# Mutations at the interface of a minibinder with Hsp20

A phenylalanine on a helix near the N-terminus of heat-shock protein Hsp20 stood out in the target site, ringed by aromatic side chains of a 94-residue helical minibinder. All structures and outcomes described here were computed, and none was checked by experiment.

Target sequence: MHSNSLLDQIRKINLEMEHHFYRLFSPKHHLQSLPEERWQPYTDVYETKDAVVIKMELAGVKKEDLSVKLYENRLTIRGDRRDSAHAEKRIYHQVEINYSEFERVIILPETVREQAIKAEHKDGFLSITILKEPAQAVDKTLEIKVE

Starting binder sequence: SEEEKEKENKALIEALETLIRLLKISVEFAKEEENLPLIKEVINLGEYYFQEFLKFAPKNHKKIDELIEEIIKLLEKLIEIYEKKKKEKEEKEQ

Backbone model:
């Protein structure tokens, strides 16, 4: 009898169900409450002699779905990874890629000038470079253009 | 908006169709399986997804209503198999 094989099929389809569940209950549809279901992009923060660099893995996120904002020493990165290929019926055998909104807040050691920050989205990575220069406090939210 | 509602209905149809696939295999699993707690877990999983997806069901949508009716029938069959095996096991332990 093949009950273990049938159980494996159930487990595989359940992975597909998690994808459908995510699509219907995404944050843009209503409040998201479960941290394990939210996408948390892998992020490195490192320092060179002249700069602090934030490098974030954002494969599949378009520039127009990405927001980088600075207020004082708080850098807020928001985005949305959308699954654009749902015109055809799918039979999933494994589902691990998370398509959801995300938000990361990074506290910088000091306030920085707008001209000292550059953002680049390339090869599935967002790189934000912050030059180490004396800066004055910024009392407005700055929007950083992502190149 | 009307576009957001259409996208939601399309996503719901895909979810319900996948749930039907899950339940059909679950019925075959329940026929073969002797582990009652495991069968119950599979029933609970199907019921959980169904209840959650029903929150998005529009009024008077022919395709969605048809899928809902099929899911109800499959859940009833699955529960029937479980209860029959549960009764048989209780009788053997007498």
């Amino acid at each position: 009898m093949h009950s273990n094989s049938l159980l494996d099929q159930i487990r595989k389809i359940n992975l597909e169900m998690e994808h459908h569940f995510y699509r219907l209950f995404s944050p843009k549809h209503h409040l998201q409450s479960l941290p394990e279901e939210r996408w948390q992009p892998y992020t490195d923060v490192y320092e060179t002699k002249d700069a602090v660099v934030i490098k974030m893995e954002l494969a599949g996120v378009k520039k127009e779905d990405l927001s980088v904002k600075l207020y004082e020493n708080r850098l807020t990165i928001r985005g949305d990874r959308r699954d654009s290929a749902h015109a055809e019926k799918r039979i999933y055998h494994q589902v691990e890629i998370n398509y959801s909104e995300f938000e990361r807040v990074i506290i910088l050691p000091e306030t920085v000038r707008e001209q000292a920050i550059k953002a680049e989205h390339k090869d599935g990575f967002l790189s934000i470079t912050i030059l180490k220069e004396p800066a004055q406090a910024v009392d407005k939210t700055l929007e950083i253009k992502v190149e | 908006s009307e576009e957001e509602k259409e996208k939601e209905n399309k996503a719901l149809i895909e979810a319900l169709e996948t749930l039907i696939r899950l339940l059909k295999i679950s019925v075959e699993f329940a026929k073969e399986e002797e582990n009652l707690p495991l069968i119950k877990e599979v029933i609970n999983l199907g019921e959980y997804y169904f209840q959650e997806f029903l929150k998005f069901a529009p009024k008077n949508h022919k395709k969605i209503d048809e899928l809902i009716e099929e899911i109800i029938k499959l859940l009833e069959k699955l529960i029937e198999i479980y209860e029959k095996k549960k009764k048989e096991k209780e009788e053997k332990e007498q």

That residue, target Phe21, faced binder helix 2, while binder helix 1 ran along the target from Leu6 to Leu24. Each trial was compared with the parent sequence, the best design up to that point. All mutations were in the binder.

## Trial 1: E8R and V27I

The E8R/V27I variant was predicted to bind less favorably than the parent sequence. Binder Glu8 had rested against target His29, and Val27 had no consistent partner. The variant could not be placed reliably, so the effect of the charge reversal remained unclear.

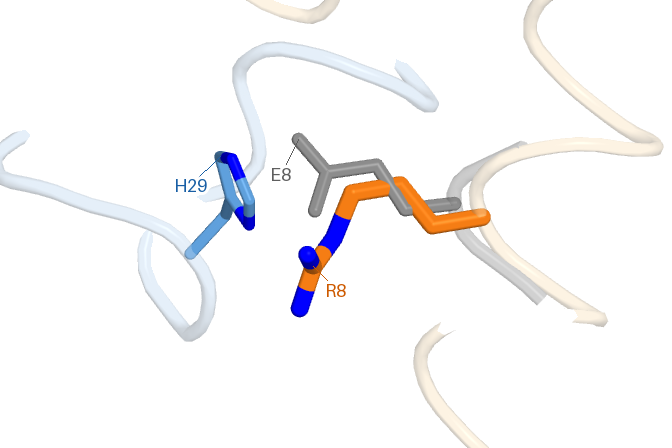
E8R overlaid on the parent pose near target His29, with the old side chain gray, the new one orange and target residues blue. In every panel, a dashed line is a polar contact in that particular model; the text goes by what most predictions agree on, which may be fewer bonds.

## Trial 2: K7A and F29I

K7A with F29I loosened the binder's predicted hold. Binder Lys7 had made no lasting contact, whereas Phe29 had covered target Ser3, Leu6, Leu7 and Ile10. Isoleucine preserved hydrophobicity, but no dependable pose emerged to explain the decline.

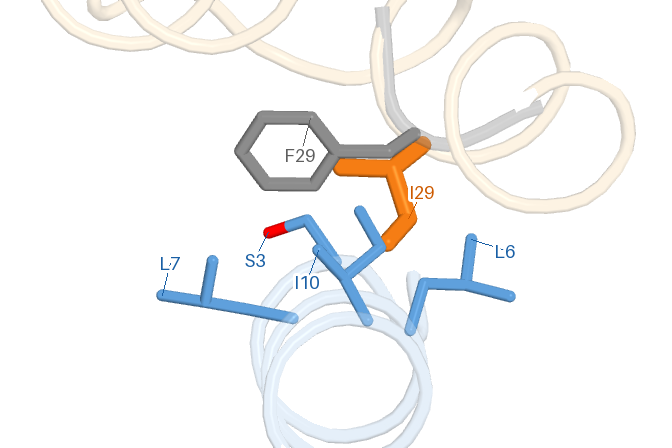
F29I overlaid on the parent pose beside target Ser3, Leu6, Leu7 and Ile10.

## Trial 3: L22F and Y49M

Swapping in L22F and Y49M gave a weaker predicted binder with an uncertain pose. Binder Leu22 had lain against target Ile10 and Ile13, while Tyr49 had contacted Met17 and Phe21 and hydrogen-bonded to Asn14. Methionine lacks the tyrosine hydroxyl, and phenylalanine may have crowded the isoleucines.

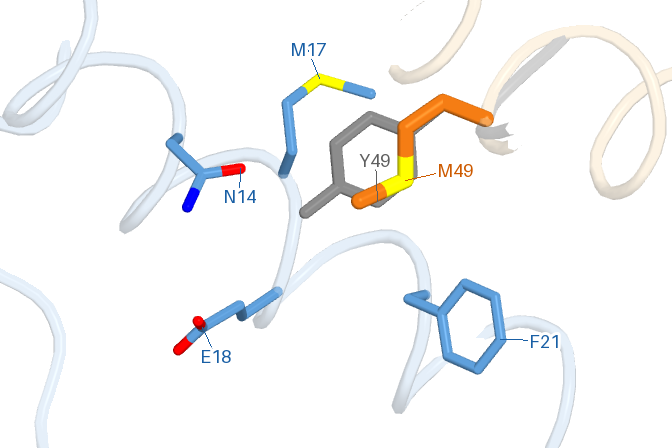
Y49M overlaid on the parent pose beside target Asn14, Met17, Glu18 and Phe21.

## Trial 4: K10E, A11S and A15R

For modelled binding, K10E, A11S and A15R together were harmful, and the pose was unresolved. Binder Lys10 had no regular partner, Ala11 had grazed target Arg23 and Leu24, and Ala15 had sat against His20. Arginine may have been too large for that close approach.

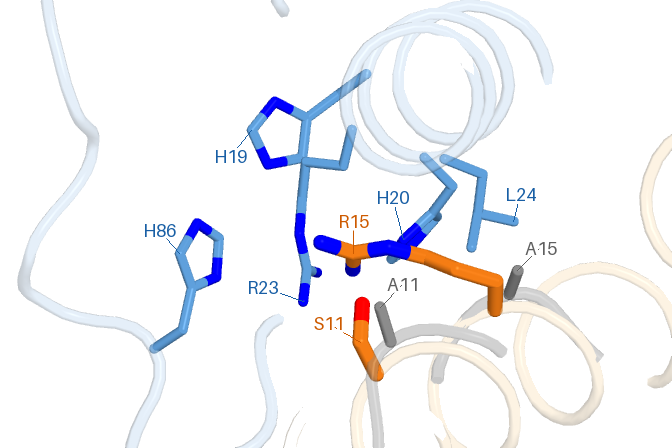
A15R and A11S overlaid on the parent pose near target His20, Arg23 and Leu24.

## Trial 5: E8F, I25T and F29V

Variant E8F/I25T/F29V behaved about like the parent sequence in the predictions and was not retained. In a shifted pose, binder Phe8 met target Leu24, Leu34 and Pro35, while Val29 kept Leu6, Leu7 and Ile10. Thr25 held only Ile10, giving up Leu6, Gln9 and Ile13. New contacts with the target strand at Arg104 and Val105 may have offset the losses.

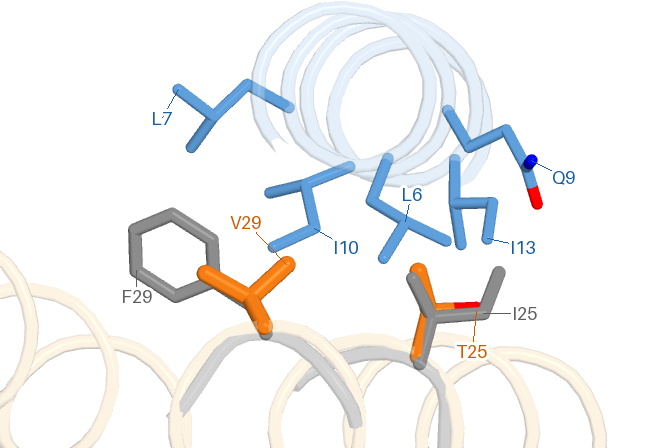
F29V and I25T near target Leu6, Leu7, Ile10 and Ile13, with the old binder overlaid on the new pose.

## Trial 6: T18L and I25L

Checked in silico, T18L with I25L looked like a downgrade, with no trustworthy pose. Binder Thr18 had touched target Glu16 and Met17 and hydrogen-bonded to His20, a bond that a leucine side chain cannot make. I25L also reshaped the side chain facing target Leu6, Gln9, Ile10 and Ile13.

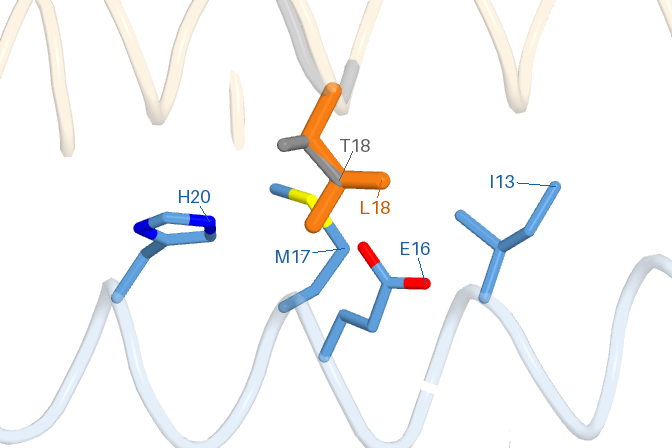
T18L overlaid on the parent pose beside target Ile13, Glu16, Met17 and His20.

## Trial 7: K10Y and E52D

The K10Y/E52D variant bound less favorably in the model and lacked a well-defined pose. Binder Lys10 had not engaged the target, but Glu52 had lain against target Phe21 and Phe25. The shorter aspartate may have offered those rings less nonpolar surface.

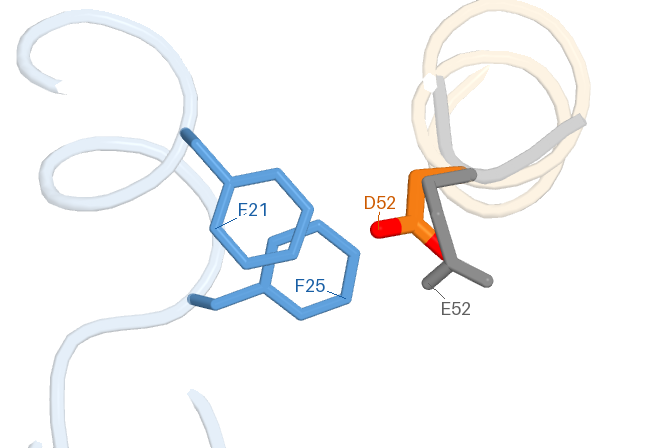
E52D overlaid on the parent pose beside target Phe21 and Phe25.

## Trial 8: P37T and E41M

P37T with E41M tightened the predicted hold, and the variant became the parent sequence. Neither position had engaged the target consistently before. Binder Thr37 now met target Glu47 and Pro109, Met41 also reached Pro109, and Tyr48 gained Val105, although Glu32 lost Met1. Helix 2 apparently benefited from extending the interface onto the target's strands and an adjoining loop.

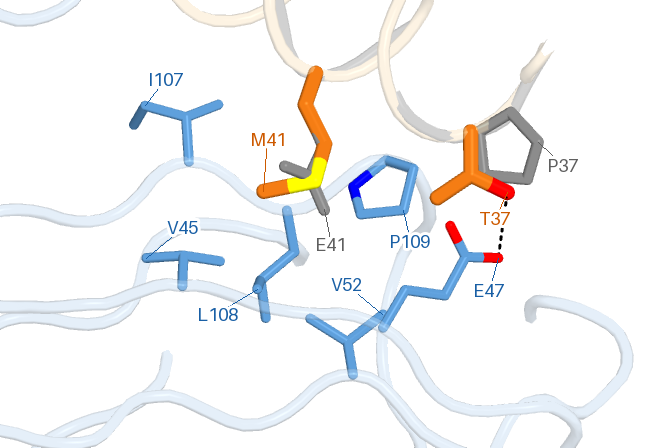
E41M and P37T near target Glu47, Val52, Leu108 and Pro109, with the old binder overlaid on the new pose.

## Trial 9: T18L, I25L and Y48A

Introducing T18L, I25L and Y48A produced a far weaker predicted binder that could not be positioned with confidence. Besides repeating the mutations of trial 6, it removed binder Tyr48, which had spanned target Phe21, Arg74, Val105 and Ile107. Losing this bridge between helix and strands may have deepened the decline, although the parent sequence also differed.

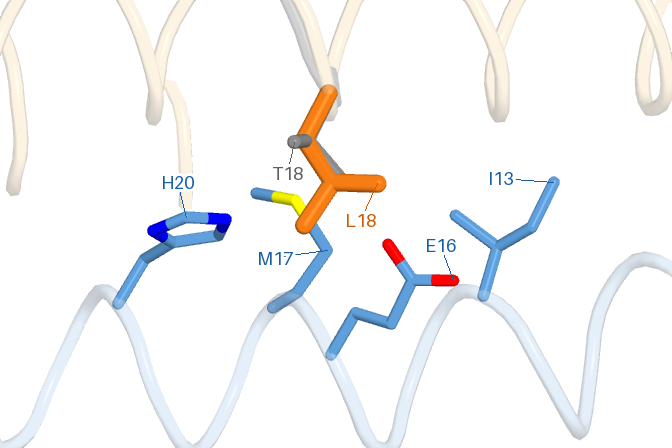
T18L overlaid on the parent pose near target Ile13, Glu16, Met17 and His20.

## Trial 10: F29V and E32Q

F29V with E32Q was beneficial for computed binding, and both were carried forward. Binder Val29 kept target Leu6, Leu7 and Ile10 but released Ser3, while Gln32, like the glutamate, only skimmed the target's N-terminus. Binder Val42 and Leu45 lost target Ile10 and Asn14, respectively. These contacts did not explain the gain.

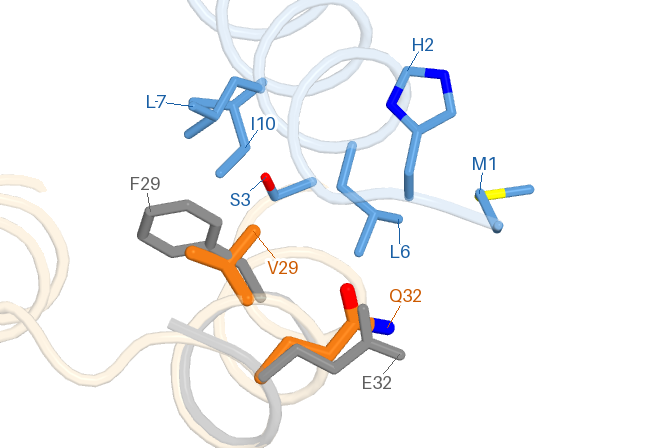
F29V and E32Q beside target Met1, His2, Ser3, Leu6, Leu7 and Ile10.

## Trial 11: L22A and F53A

Variant L22A/F53A behaved as a severely compromised binder in the predictions, with no reliable pose. Binder Leu22 had covered target Ile10 and Ile13, and Phe53 had covered Met17, Phe21 and Leu24. The alanines probably left gaps along the nonpolar face of the target helix.

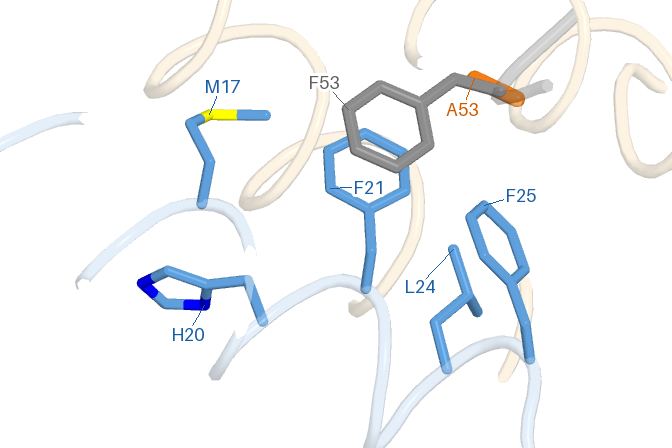
F53A beside target Met17, His20, Phe21, Leu24 and Phe25.

## Trial 12: V29F and K59E

In silico, V29F with K59E appeared to be a step down. Binder Phe29 touched the same target residues as valine (Leu6, Leu7 and Ile10), and position 59 stayed clear of the target. Binder Glu28 lost target Leu6, while Leu45 regained Asn14. Together with trial 10, this suggested that valine fitted better, though neither trial isolated it.

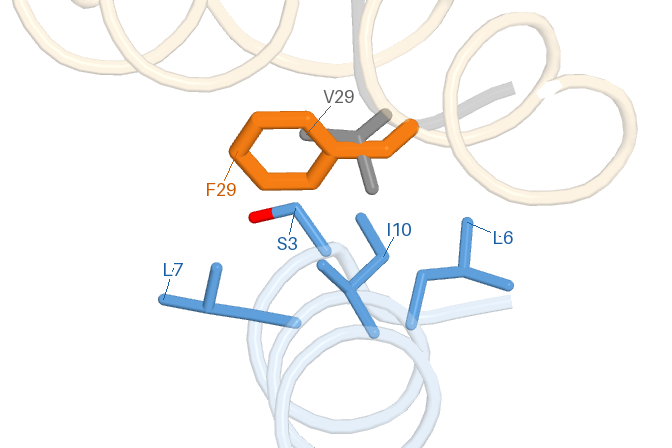
V29F beside target Ser3, Leu6, Leu7 and Ile10.

## Trial 13: I25V and N35S

The I25V/N35S variant was predicted to bind more favorably and became the parent sequence. Binder Val25 kept target Leu6, Gln9 and Ile10 but released Ile13, and Ser35 preserved the asparagine's hydrogen bond to Glu47. Binder Thr37 lost its own bond to Glu47 but reached Lys132, while Met41 gained Val52 and Leu108. The smaller side chains may have let helix 2 settle closer.

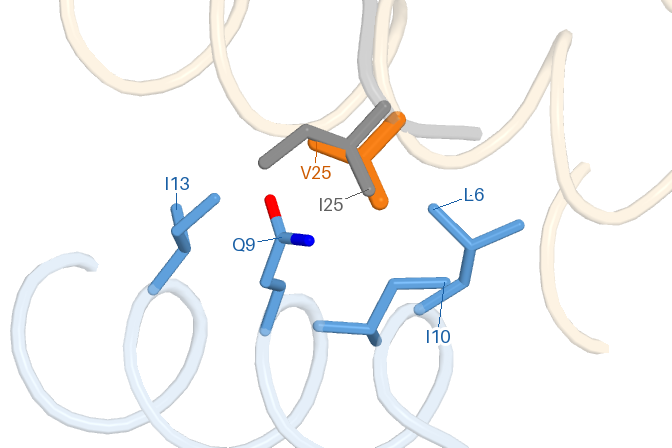
I25V beside target Leu6, Gln9, Ile10 and Ile13.

## Trial 14: L22V and Y48V

L22V with Y48V left the predicted hold much looser and the pose undetermined. Binder Leu22 had reached target Ile10 and Ile13, and Tyr48 had reached Phe21, Arg74, Val105 and Ile107. Valine, though nonpolar, was probably too short at one or both positions.

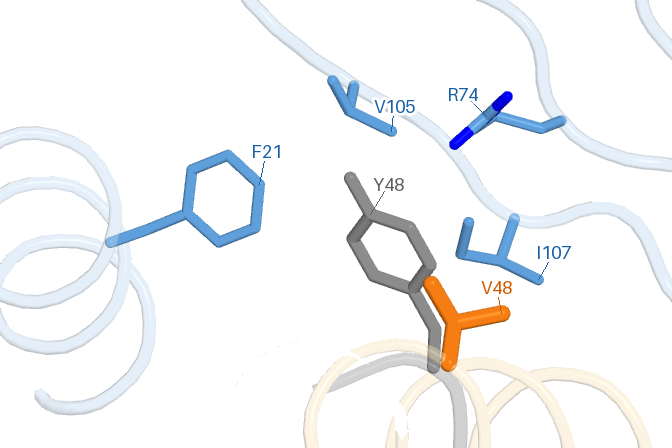
Y48V overlaid on the parent pose beside target Phe21, Arg74, Val105 and Ile107.

## Trial 15: L45Q, Y48H and F56Y

With L45Q, Y48H and F56Y swapped in, predicted binding was far weaker. Binder Gln45 hydrogen-bonded to the backbone of target Val105 and Ile107, where leucine had only brushed Ile107 and Asn14. However, His48 lost target Phe21 and Arg74, and Tyr56 lost Leu24. Binder Tyr49 gained a bond to target Glu18, while Asn44 lost one to the Pro109 backbone. The new polar contacts apparently could not repay the lost packing.

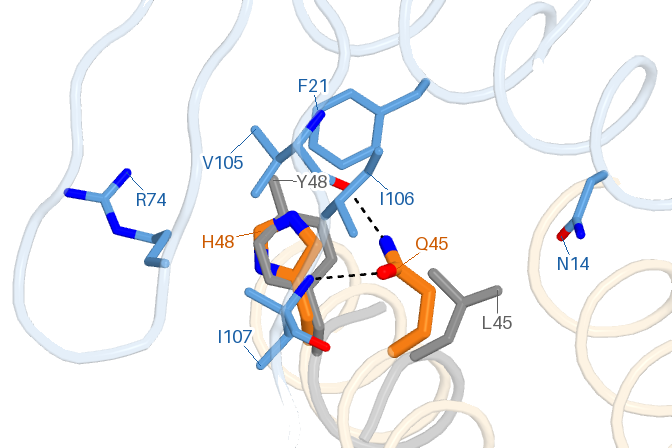
Y48H and L45Q beside target Asn14, Phe21, Arg74, Val105 and Ile107.

## Trial 16: E8F, F53M and K92A

E8F, F53M and K92A together benefited predicted binding and were retained. Binder Phe8 lay against target Leu24 and Phe25, where glutamate had only grazed Leu24. Met53 kept target Phe21 but released Met17 and Leu24, and position 92 remained outside the interface. Binder Glu52 lost target Phe25, and Phe56 lost Leu24. The new ring may have taken over this nonpolar patch.

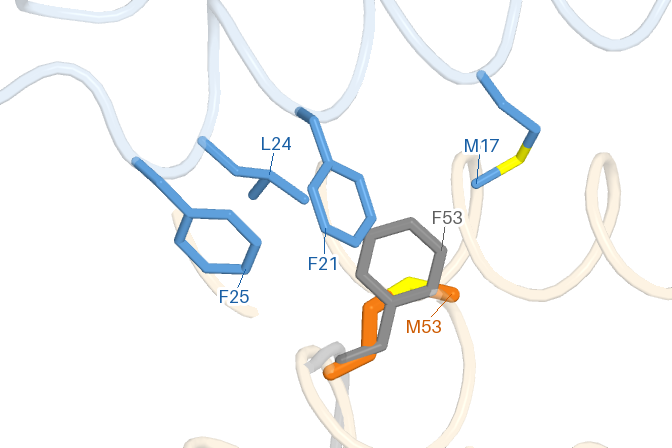
F53M beside target Met17, Phe21, Leu24 and Phe25.

## The resulting design

The trial 16 variant was the best overall, with a confidently modelled interface and far better predicted binding than the start. It carried E8F, I25V, F29V, E32Q, N35S, P37T, E41M, F53M and K92A.

Final sequence: SEEEKEKFNKALIEALETLIRLLKVSVEVAKQEESLTLIKMVINLGEYYFQEMLKFAPKNHKKIDELIEEIIKLLEKLIEIYEKKKKEKEEAEQ

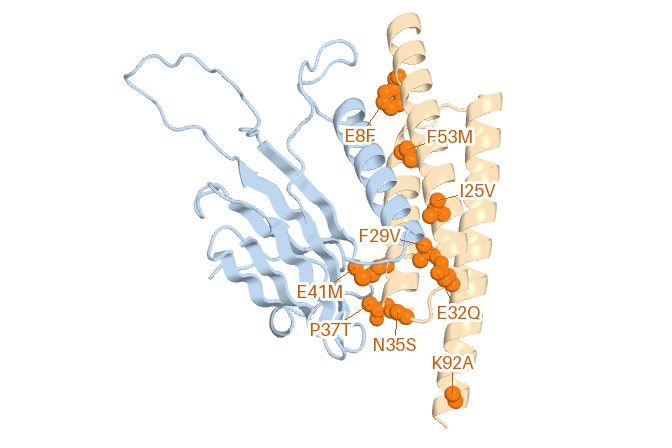
The final complex, with the target pale blue, the binder pale orange and side chains that differ from the start as orange spheres.

## What the predictions favored

Because mutations came in groups, preferences at single positions remained inferences. Along the target helix, the predictions favored a run of nonpolar binder side chains: valines at 25 and 29 against Leu6 and Ile10, Leu22 against Ile10 and Ile13, Met53 against Phe21, and Phe8 and Phe56 at the Leu24–Phe25 patch. Target His20 suited a small Ala15 and a hydrogen-bonding Thr18, and target Asn14 suited Tyr49.

On the target's strands and adjoining loop, the predictions favored binder Tyr48 across Arg74, Val105 and Ile107, a flexible Met41 against Val52, Leu108 and Pro109, and small polar Ser35 and Thr37 beside Glu47.

The largest predicted losses all involved shrinking binder Leu22 or replacing Tyr48, the latter even in a variant that gained hydrogen bonds. The predictions also argued against variants with alanine at 53, arginine at 8 or 15, leucine at 18 and 25, or aspartate at 52.